Student: The target is an AsnC family transcriptional regulator from Paracoccus: MRPVFVQFRCAPGKTYEVADAIYDREVVSELYSTSGDYDLIAKIYIPEEEDVGRFLAERLFDIEGINRTLTTMTFKAY

The starting design is an antibody Fv: VH: QVQLVESGPEMRKPGESLKISCKTSGYDEDYYHVAWVRQLPGKGLQWMGIIHQKLGVKRYHPSVQGHVTMSTDSSLTTAYLQWSSLKASDTGIYYCARPNPEIFPDGAFASWGQGTLVTVSS VL: DIQLTQSPDSLAVSLGERATINCKSSQSLKGKFLGKNRLAWYQHKSGQPPKLLFFWADTRASGVSDRFSGSGSGTDFTLTIDNLQAEDVALYYCQHNKKGIPNFGQGTKLEIK

This is the structural model for those sequences.
């Protein structure tokens, strides 16, 4: 299991609805609202053998109201 | 105003292929989702899956995964539902539907096609 | 894997009377952050596509008569049709939108007594 961070830019006024949808997919360990260009950041543990892009697309990226995503891969925890 | 126009009725035998279409009008950059909902004889409505036409992201109901394929055309105006090998149990009415993101992020379906009757019999 | 169970499966109601259709979910449909119940109601008349009546359990869709009302929270939801008219004869479905795989209830057939 490796952590991946995904930031979401939501449709205007839809951050709570999108957060509910993301949370209900039961794939996030932590979910926060953020300032700046993105509205939400999620910490997601993905099995080492999985393709990260496919894992996220199949589980999250069909959610309506997500306008943009940024996925940050991780390599080492300190 | 969004309109969804589906292809006409189809008659096929088991084992044949079929591709039905749903053409959208009233294009909107932010609303590319098309869902497929069927009604089998004597059954209620069943959600089959959803496709994001621009990103190509798909989600299938487990009961139809591997049996059907959703796709879109290169102009992003037509969604397709396709079988490589039909079963008699596929007989039913197939609707395309579009969620309204102003209502829900993962959407109640405010706009519907007229339905495509698919008949599969020997 | 949220299941929706409607009751009754069918009912007959006299013109001008009240029809009541219930929908029960196997899990709460209330959103954690927005607090909205993620349930919709549809009317499905023969030969027509389904028509959205309510979303968020109790929010009326555009073009839906005020004779219709939606209510409920959590796991128990109700569609009420007051002053029943002949044009209200249809199948009625609840649908949830939680967990990314929406399900419909089995449907309720409404007829004029």
């Amino acid at each position: 299991m490796r952590p991946v961070f995904v930031q979401f830019r939501c449709a205007p006024g839809k951050t709570y609805e999108v957060a509910d949808a993301i949370y209900d997919r039961e794939v996030v360990s932590e979910l926060y609202s953020t300032s700046g260009d993105y509205d939400l950041i999620a910490k997601i543990y993905i099995p080492e053998e999985e393709d990260v892009g496919r894992f996220l697309a199949e589980r999250l990226f069909d959610i309506e109201g997500i306008n943009r995503t940024l996925t940050t891969m991780t390599f080492k925890a300190y | 105003q969004v309109q969804l126009v589906e292809s006409g009725p189809e008659m096929r035998k088991p084992g044949e292929s079929l591709k039905i279409s749903c053409k959208t009008s009233g294009y909107d950059e932010d609303y590319y989702h098309v869902a497929w909902v069927r009604q089998l004889p004597g059954k209620g409505l069943q959600w089959m899956g959803i496709i994001h036409q621009k990103l190509g992201v798909k989600r299938y109901h487990p009961s139809v995964q591997g049996h059907v394929t959703m796709s879109t055309d290169s102009s992003l105006t037509t969604a397709y539902l396709q079988w490589s090998s039909l079963k008699a149990s596929d007989t039913g009415i197939y609707y395309c539907a579009r969620p309204n993101p102003e209502i829900f992020p993962d959407g109640a379906f405010a706009s519907w096609g007229q339905g495509t009757l698919v008949t599969v019999s020997s | 894997d949220i299941q929706l169970t409607q009751s009754p499966d069918s009912l007959a109601v006299s013109l001008g009377e009240r029809a009541t259709i219930n929908c029960k979910s196997s899990q709460s449909l209330k959103g954690k952050f927005l607090g909205k119940n993620r349930l919709a109601w549809y009317q499905h008349k023969s030969g027509q596509p389904p028509k959205l009546l309510f979303f968020w359990a109790d929010t009326r869709a555009s073009g839906v008569s005020d004779r219709f009302s939606g209510s409920g929270s959590g796991t128990d939801f109700t569609l009420t049709i007051d002053n029943l008219q002949a044009e209200d004869v249809a199948l009625y479905y609840c649908q949830h939108n939680k967990k990314g795989i929406p399900n419909f209830g089995q449907g309720t057939k409404l007829e004029i007594k």

How does it sit?

Tutor: Numbering each chain sequentially, VL Lys32, Phe33 and Leu34 lie along the target helix carrying Tyr16, Glu17, Asp20 and Tyr23. VL Arg38 and Lys99 form salt bridges with target Asp24 and Glu26. VH His33, Val57, Arg59 and Pro99 cover the target's stretch from Ala57 to Glu64. All structures and binding changes here are computed, and none is confirmed by measurement.

Student: What does VH Pro105Val do in CDR-H3?

Tutor: It is predicted to strengthen binding, so this mutant becomes the current lead. Valine touches target Glu17 and Val18, as proline does, while VH Phe104 gains contact with target Ala11 and VL Phe33 loses target Leu31. Removing proline's ring frees the backbone, which may let the loop settle better.

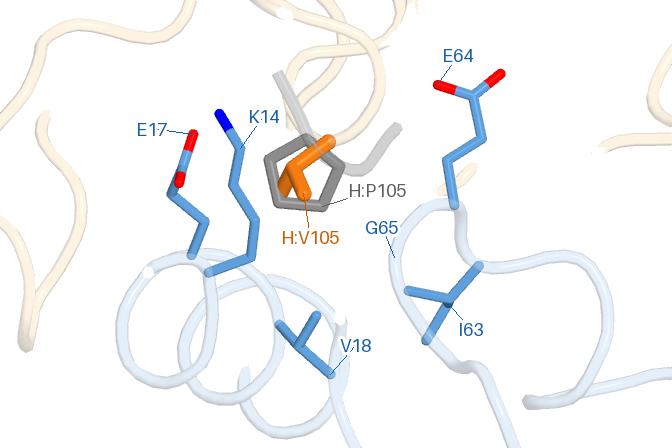
VH Pro105Val near target Glu17, Val18 and Glu64, with the old side chain gray, the new one orange and target residues blue. These views use one predicted model apiece and draw its polar contacts as dashes; the text goes by what most predictions agree on, which may be fewer bonds.

Student: And VH Tyr31Asn in CDR-H1 with VL Leu34Ser in CDR-L1?

Tutor: Computed binding goes up, and both carry forward. VH Tyr31 only grazes target Glu64, and asparagine has no lasting contact. Serine keeps leucine's contacts with target Tyr16, Glu17 and Asp20 and adds a hydrogen bond to Asp20, while VL Lys36 gains a salt bridge with Glu17. A small hydroxyl plausibly suits this acidic patch, though neither mutation can be credited alone.

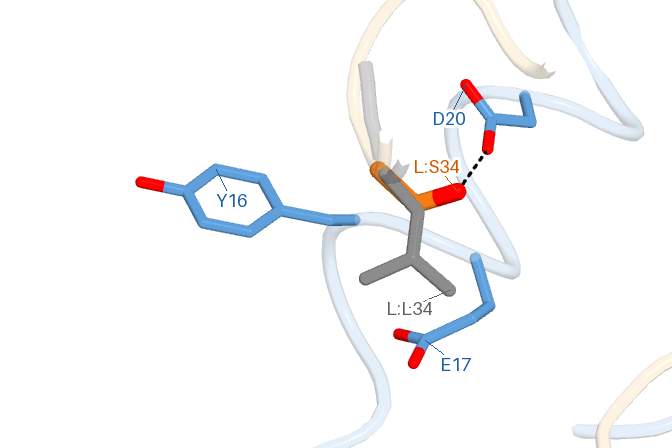
VL Leu34Ser beside target Tyr16, Glu17 and Asp20.

Student: What about VL Ser34His?

Tutor: That is a poorer predicted binder, so serine stays. Histidine keeps the hydrogen bonds to target Asp20, but VL Lys36 loses its salt bridge with target Glu17. The bulkier ring may disturb the surrounding loop.

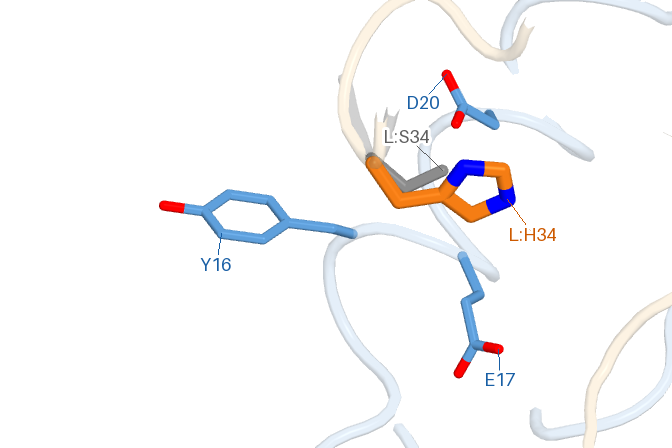
VL Ser34His beside target Tyr16, Glu17 and Asp20.

Student: How does VH Asn100Asp in CDR-H3 fare with VL Arg38Leu in CDR-L1?

Tutor: Predicted binding is about the same, and neither is kept. Neither residue at VH 100 holds a steady target contact. Leucine gives up arginine's salt bridge with target Asp24, but VL Lys98 forms one instead, which may compensate.

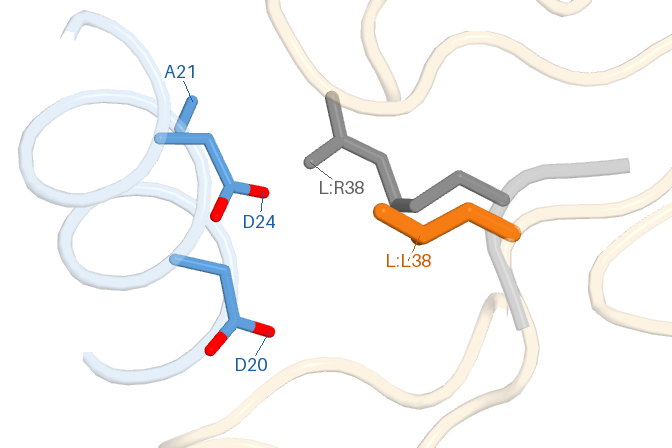
VL Arg38Leu near target Asp20, Ala21 and Asp24.

Student: Suppose we take VL Arg38Tyr instead?

Tutor: It is expected to help, and joins the current lead. The salt bridge with target Asp24 gives way to a ring that rests against target Asp20 and hydrogen-bonds to it. VH shifts too: His33 gains a hydrogen bond to target Glu64, while Arg59 loses its salt bridge with target Asp62. The benefit therefore need not come from the new Asp20 contact.

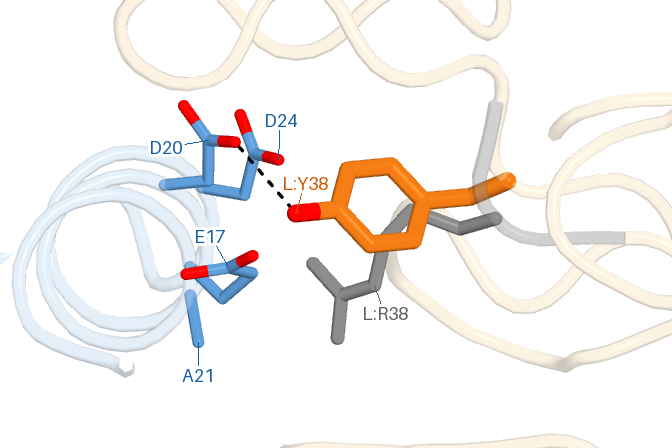
VL Arg38Tyr near target Glu17, Asp20 and Asp24.

Student: What happens with VH Val57Trp in CDR-H2 plus VL Lys32Tyr in CDR-L1?

Tutor: The mutant is far less likely to bind, by the model, and is dropped. Tryptophan meets target Phe61 where valine meets Glu58, and VH His33, His52 and Leu55 lose contacts nearby. Tyrosine keeps lysine's contacts with target Asp20 and Tyr23 but removes a positive charge beside an acidic surface. Either the bulk or the lost charge could be responsible.

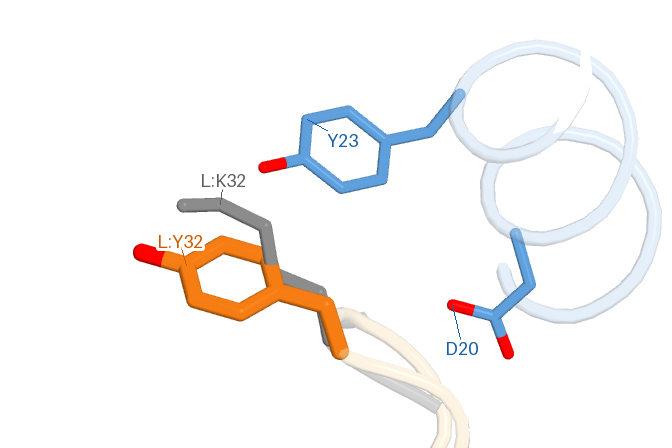
VL Lys32Tyr beside target Asp20 and Tyr23.

Student: And VH Ile50Val in CDR-H2 with VH Asp106Ser in CDR-H3?

Tutor: This pair gives a better predicted binder and becomes the current lead. The old residues have no steady contacts, and the new ones just brush target Asp62 and Glu64, respectively. VH Val57 gains target Ala57 and Asp62, while some neighboring contacts go. Removing a negative charge near Glu64 may ease repulsion, but the two effects aren't separated.

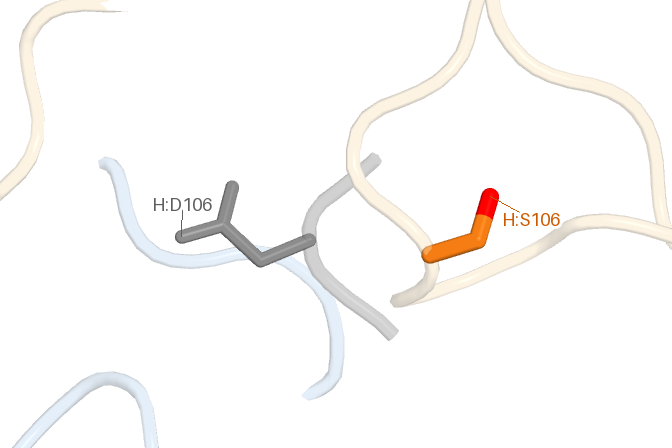
VH Asp106Ser, with the old binder laid onto the new pose and no target residue close enough to draw.

Student: What about the adjacent VH Gly107Val?

Tutor: Computed binding goes down, so glycine remains. Both residues only skim target Glu64, but VH Phe104 loses target Ala11, and VH Val105 trades target Lys14 for Val18. The loop may need glycine's small size or flexibility to place those neighbors.

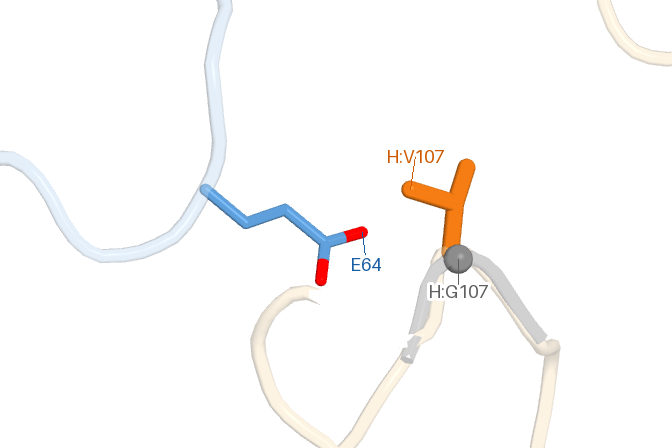
VH Gly107Val near target Glu64.

Student: How does VH Val57Tyr do by itself?

Tutor: It leaves predicted binding essentially unchanged and isn't adopted. Tyrosine covers the same target Ala57, Phe61 and Asp62 as valine. An aromatic ring evidently can fit here, so size alone may not explain the tryptophan mutant.

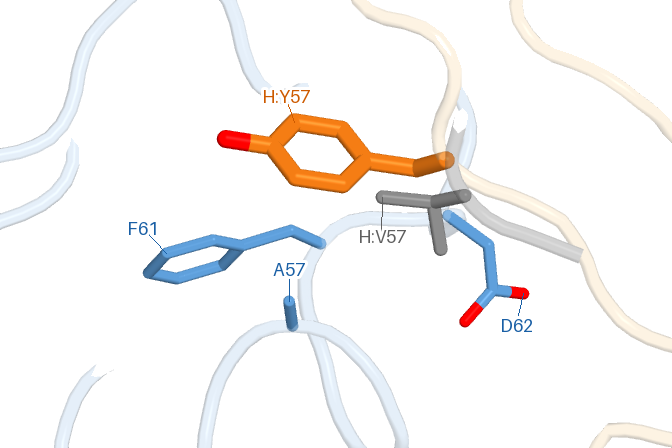
VH Val57Tyr beside target Ala57, Phe61 and Asp62.

Student: And VL Ser34Asn?

Tutor: It is predicted to weaken binding greatly, and serine is retained. Asparagine still hydrogen-bonds to target Asp20, but both it and VL Lys36 lose contact with target Glu17, and VL Phe33 loses some contact with target Tyr16. As with histidine, hydrogen bonding seems insufficient when the side chain fits less well.

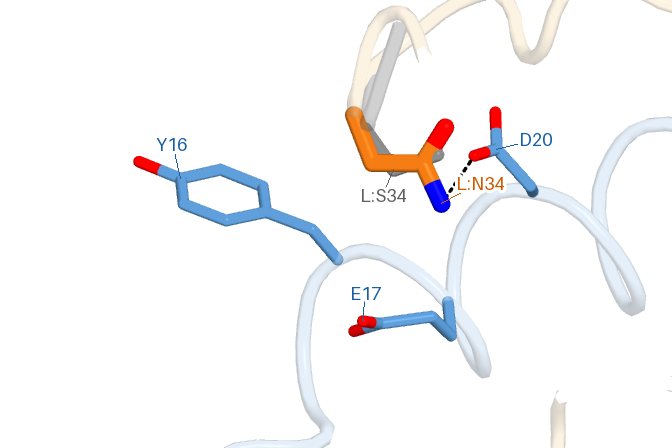
VL Ser34Asn beside target Tyr16, Glu17 and Asp20.

Student: What does VH Leu55Met do in CDR-H2?

Tutor: The model sees no real difference in binding, so leucine stays. Methionine lies against target Phe61, which leucine scarcely reaches. That is a reasonable hydrophobic pairing, but it apparently adds little.

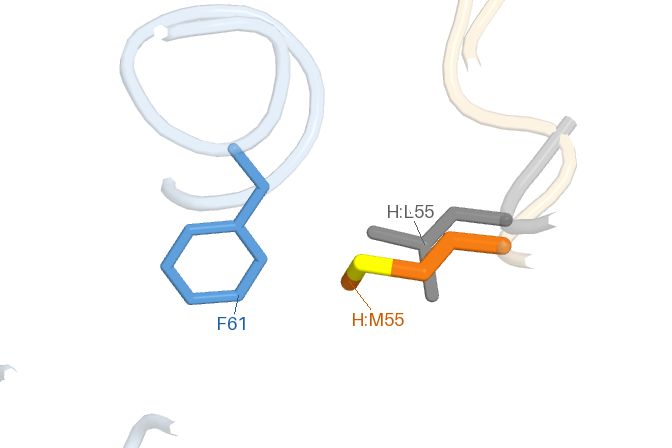
VH Leu55Met beside target Phe61.

Student: What about VL Tyr38Asn?

Tutor: Computed binding holds about level, and the current lead keeps tyrosine. Asparagine loses the hydrogen bond and ring contact with target Asp20, while VL Trp56 gains contact with target Glu17. Tyrosine's grip on Asp20 thus looks dispensable, and the contacts don't fully explain its advantage over arginine.

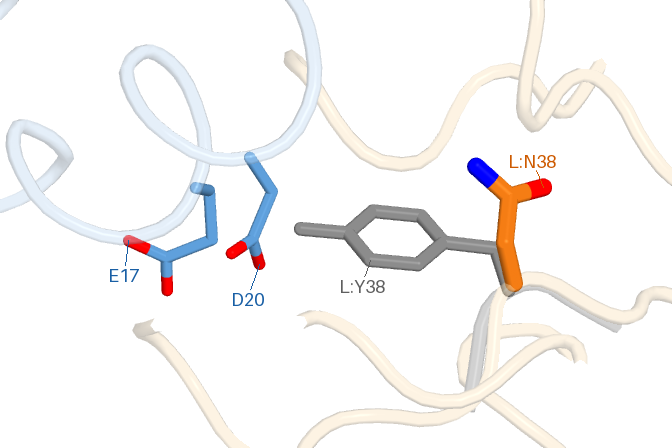
VL Tyr38Asn near target Glu17 and Asp20.

Student: How about VH Phe104Tyr in CDR-H3 with VL Phe33Asn in CDR-L1?

Tutor: Together they are expected to hurt, and both are set aside. Tyrosine keeps phenylalanine's contacts with target Ala11, Glu64 and Gly65 and adds a hydrogen bond to the Gly65 backbone. Asparagine adds a hydrogen bond to target Asp20 but no longer lies against Asp20 or Tyr23. Losing that broad aromatic cover on the helix is a plausible cost.

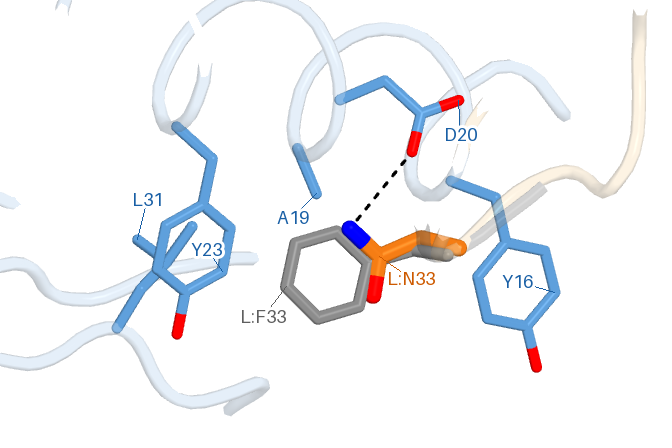
VL Phe33Asn among target Tyr16, Ala19, Asp20, Tyr23 and Leu31.

Student: And VL Ser34Asn combined with VL Tyr38Phe?

Tutor: That makes a much poorer predicted binder, so the current lead stands. Asparagine keeps serine's contacts this time, while phenylalanine touches target Asp20 without tyrosine's hydrogen bond. VH Phe104 loses target Ala11, and VH Val105 loses contacts with target Lys14 and Glu64. Ser34Asn alone causes a similarly large predicted drop, so the missing hydroxyl at VL 38 need not be to blame.

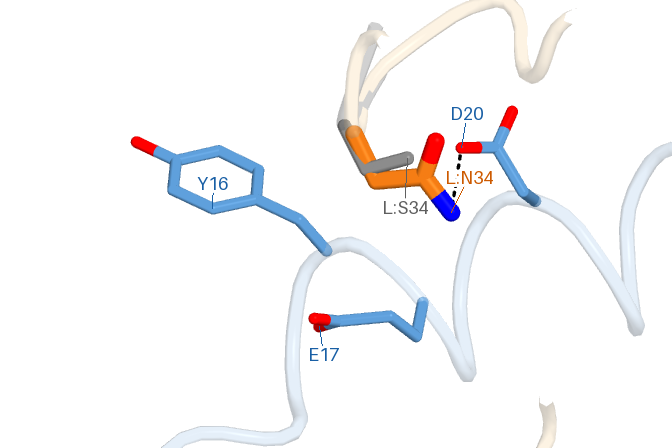
VL Ser34Asn, in the double mutant, beside target Tyr16, Glu17 and Asp20.

Student: What of VH Phe104Tyr with VL Trp56Phe in CDR-L2?

Tutor: Predicted binding hardly moves, and neither is carried forward. Tyrosine again adds its hydrogen bond to the target Gly65 backbone. Tryptophan brushes target Lys14 and Glu17, and phenylalanine only Glu17. Since Phe104Tyr is tolerated here, VL Phe33Asn is the likelier cause of the earlier pair's decline, although it is never tested alone.

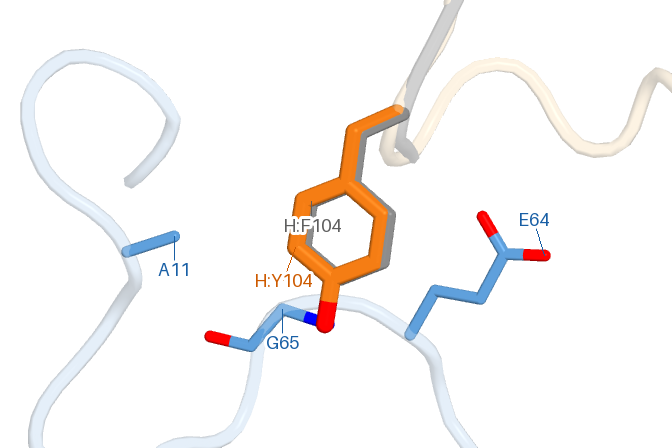
VH Phe104Tyr beside target Ala11, Glu64 and Gly65.

Student: Which design comes out best overall?

Tutor: The one carrying VH Tyr31Asn, Ile50Val, Pro105Val and Asp106Ser with VL Leu34Ser and Arg38Tyr. It is a far better predicted binder than the start, and its interface is modelled with confidence.

Its sequence is: VH: QVQLVESGPEMRKPGESLKISCKTSGYDEDNYHVAWVRQLPGKGLQWMGVIHQKLGVKRYHPSVQGHVTMSTDSSLTTAYLQWSSLKASDTGIYYCARPNPEIFVSGAFASWGQGTLVTVSS VL: DIQLTQSPDSLAVSLGERATINCKSSQSLKGKFSGKNYLAWYQHKSGQPPKLLFFWADTRASGVSDRFSGSGSGTDFTLTIDNLQAEDVALYYCQHNKKGIPNFGQGTKLEIK

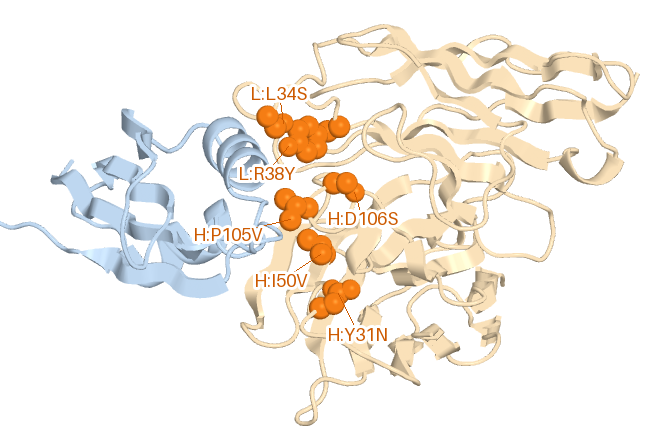
The final complex, with the target pale blue, the binder pale orange and side chains that differ from the start as orange spheres.

Student: So what does this target want from a binder?

Tutor: The predictions favor a close fit to its helix around Asp20 and its loop around Glu64. On the helix, that means an aromatic VL Phe33 spanning target Tyr16 to Tyr23 and a small VL Ser34 hydrogen-bonding to Asp20. VL Lys36, Lys98 and Lys99 supply positive partners for target Glu17, Asp24 and Glu26. VL 38 does well with tyrosine or asparagine.

Around the loop, the predictions favor an aromatic ring at VH 104, valine at 105 and glycine at 107, with serine at 106 supported only alongside Val50. VH His33 and Arg59 hold target Asp62, and valine or tyrosine at VH 57 covers Ala57 and Phe61.

They argue against histidine or asparagine at VL 34, valine at VH 107, combining VH Trp57 with VL Tyr32, and probably giving up the ring at VL 33. An extra hydrogen bond or hydrophobic contact is no guarantee of better predicted binding, especially if neighboring residues lose their hold.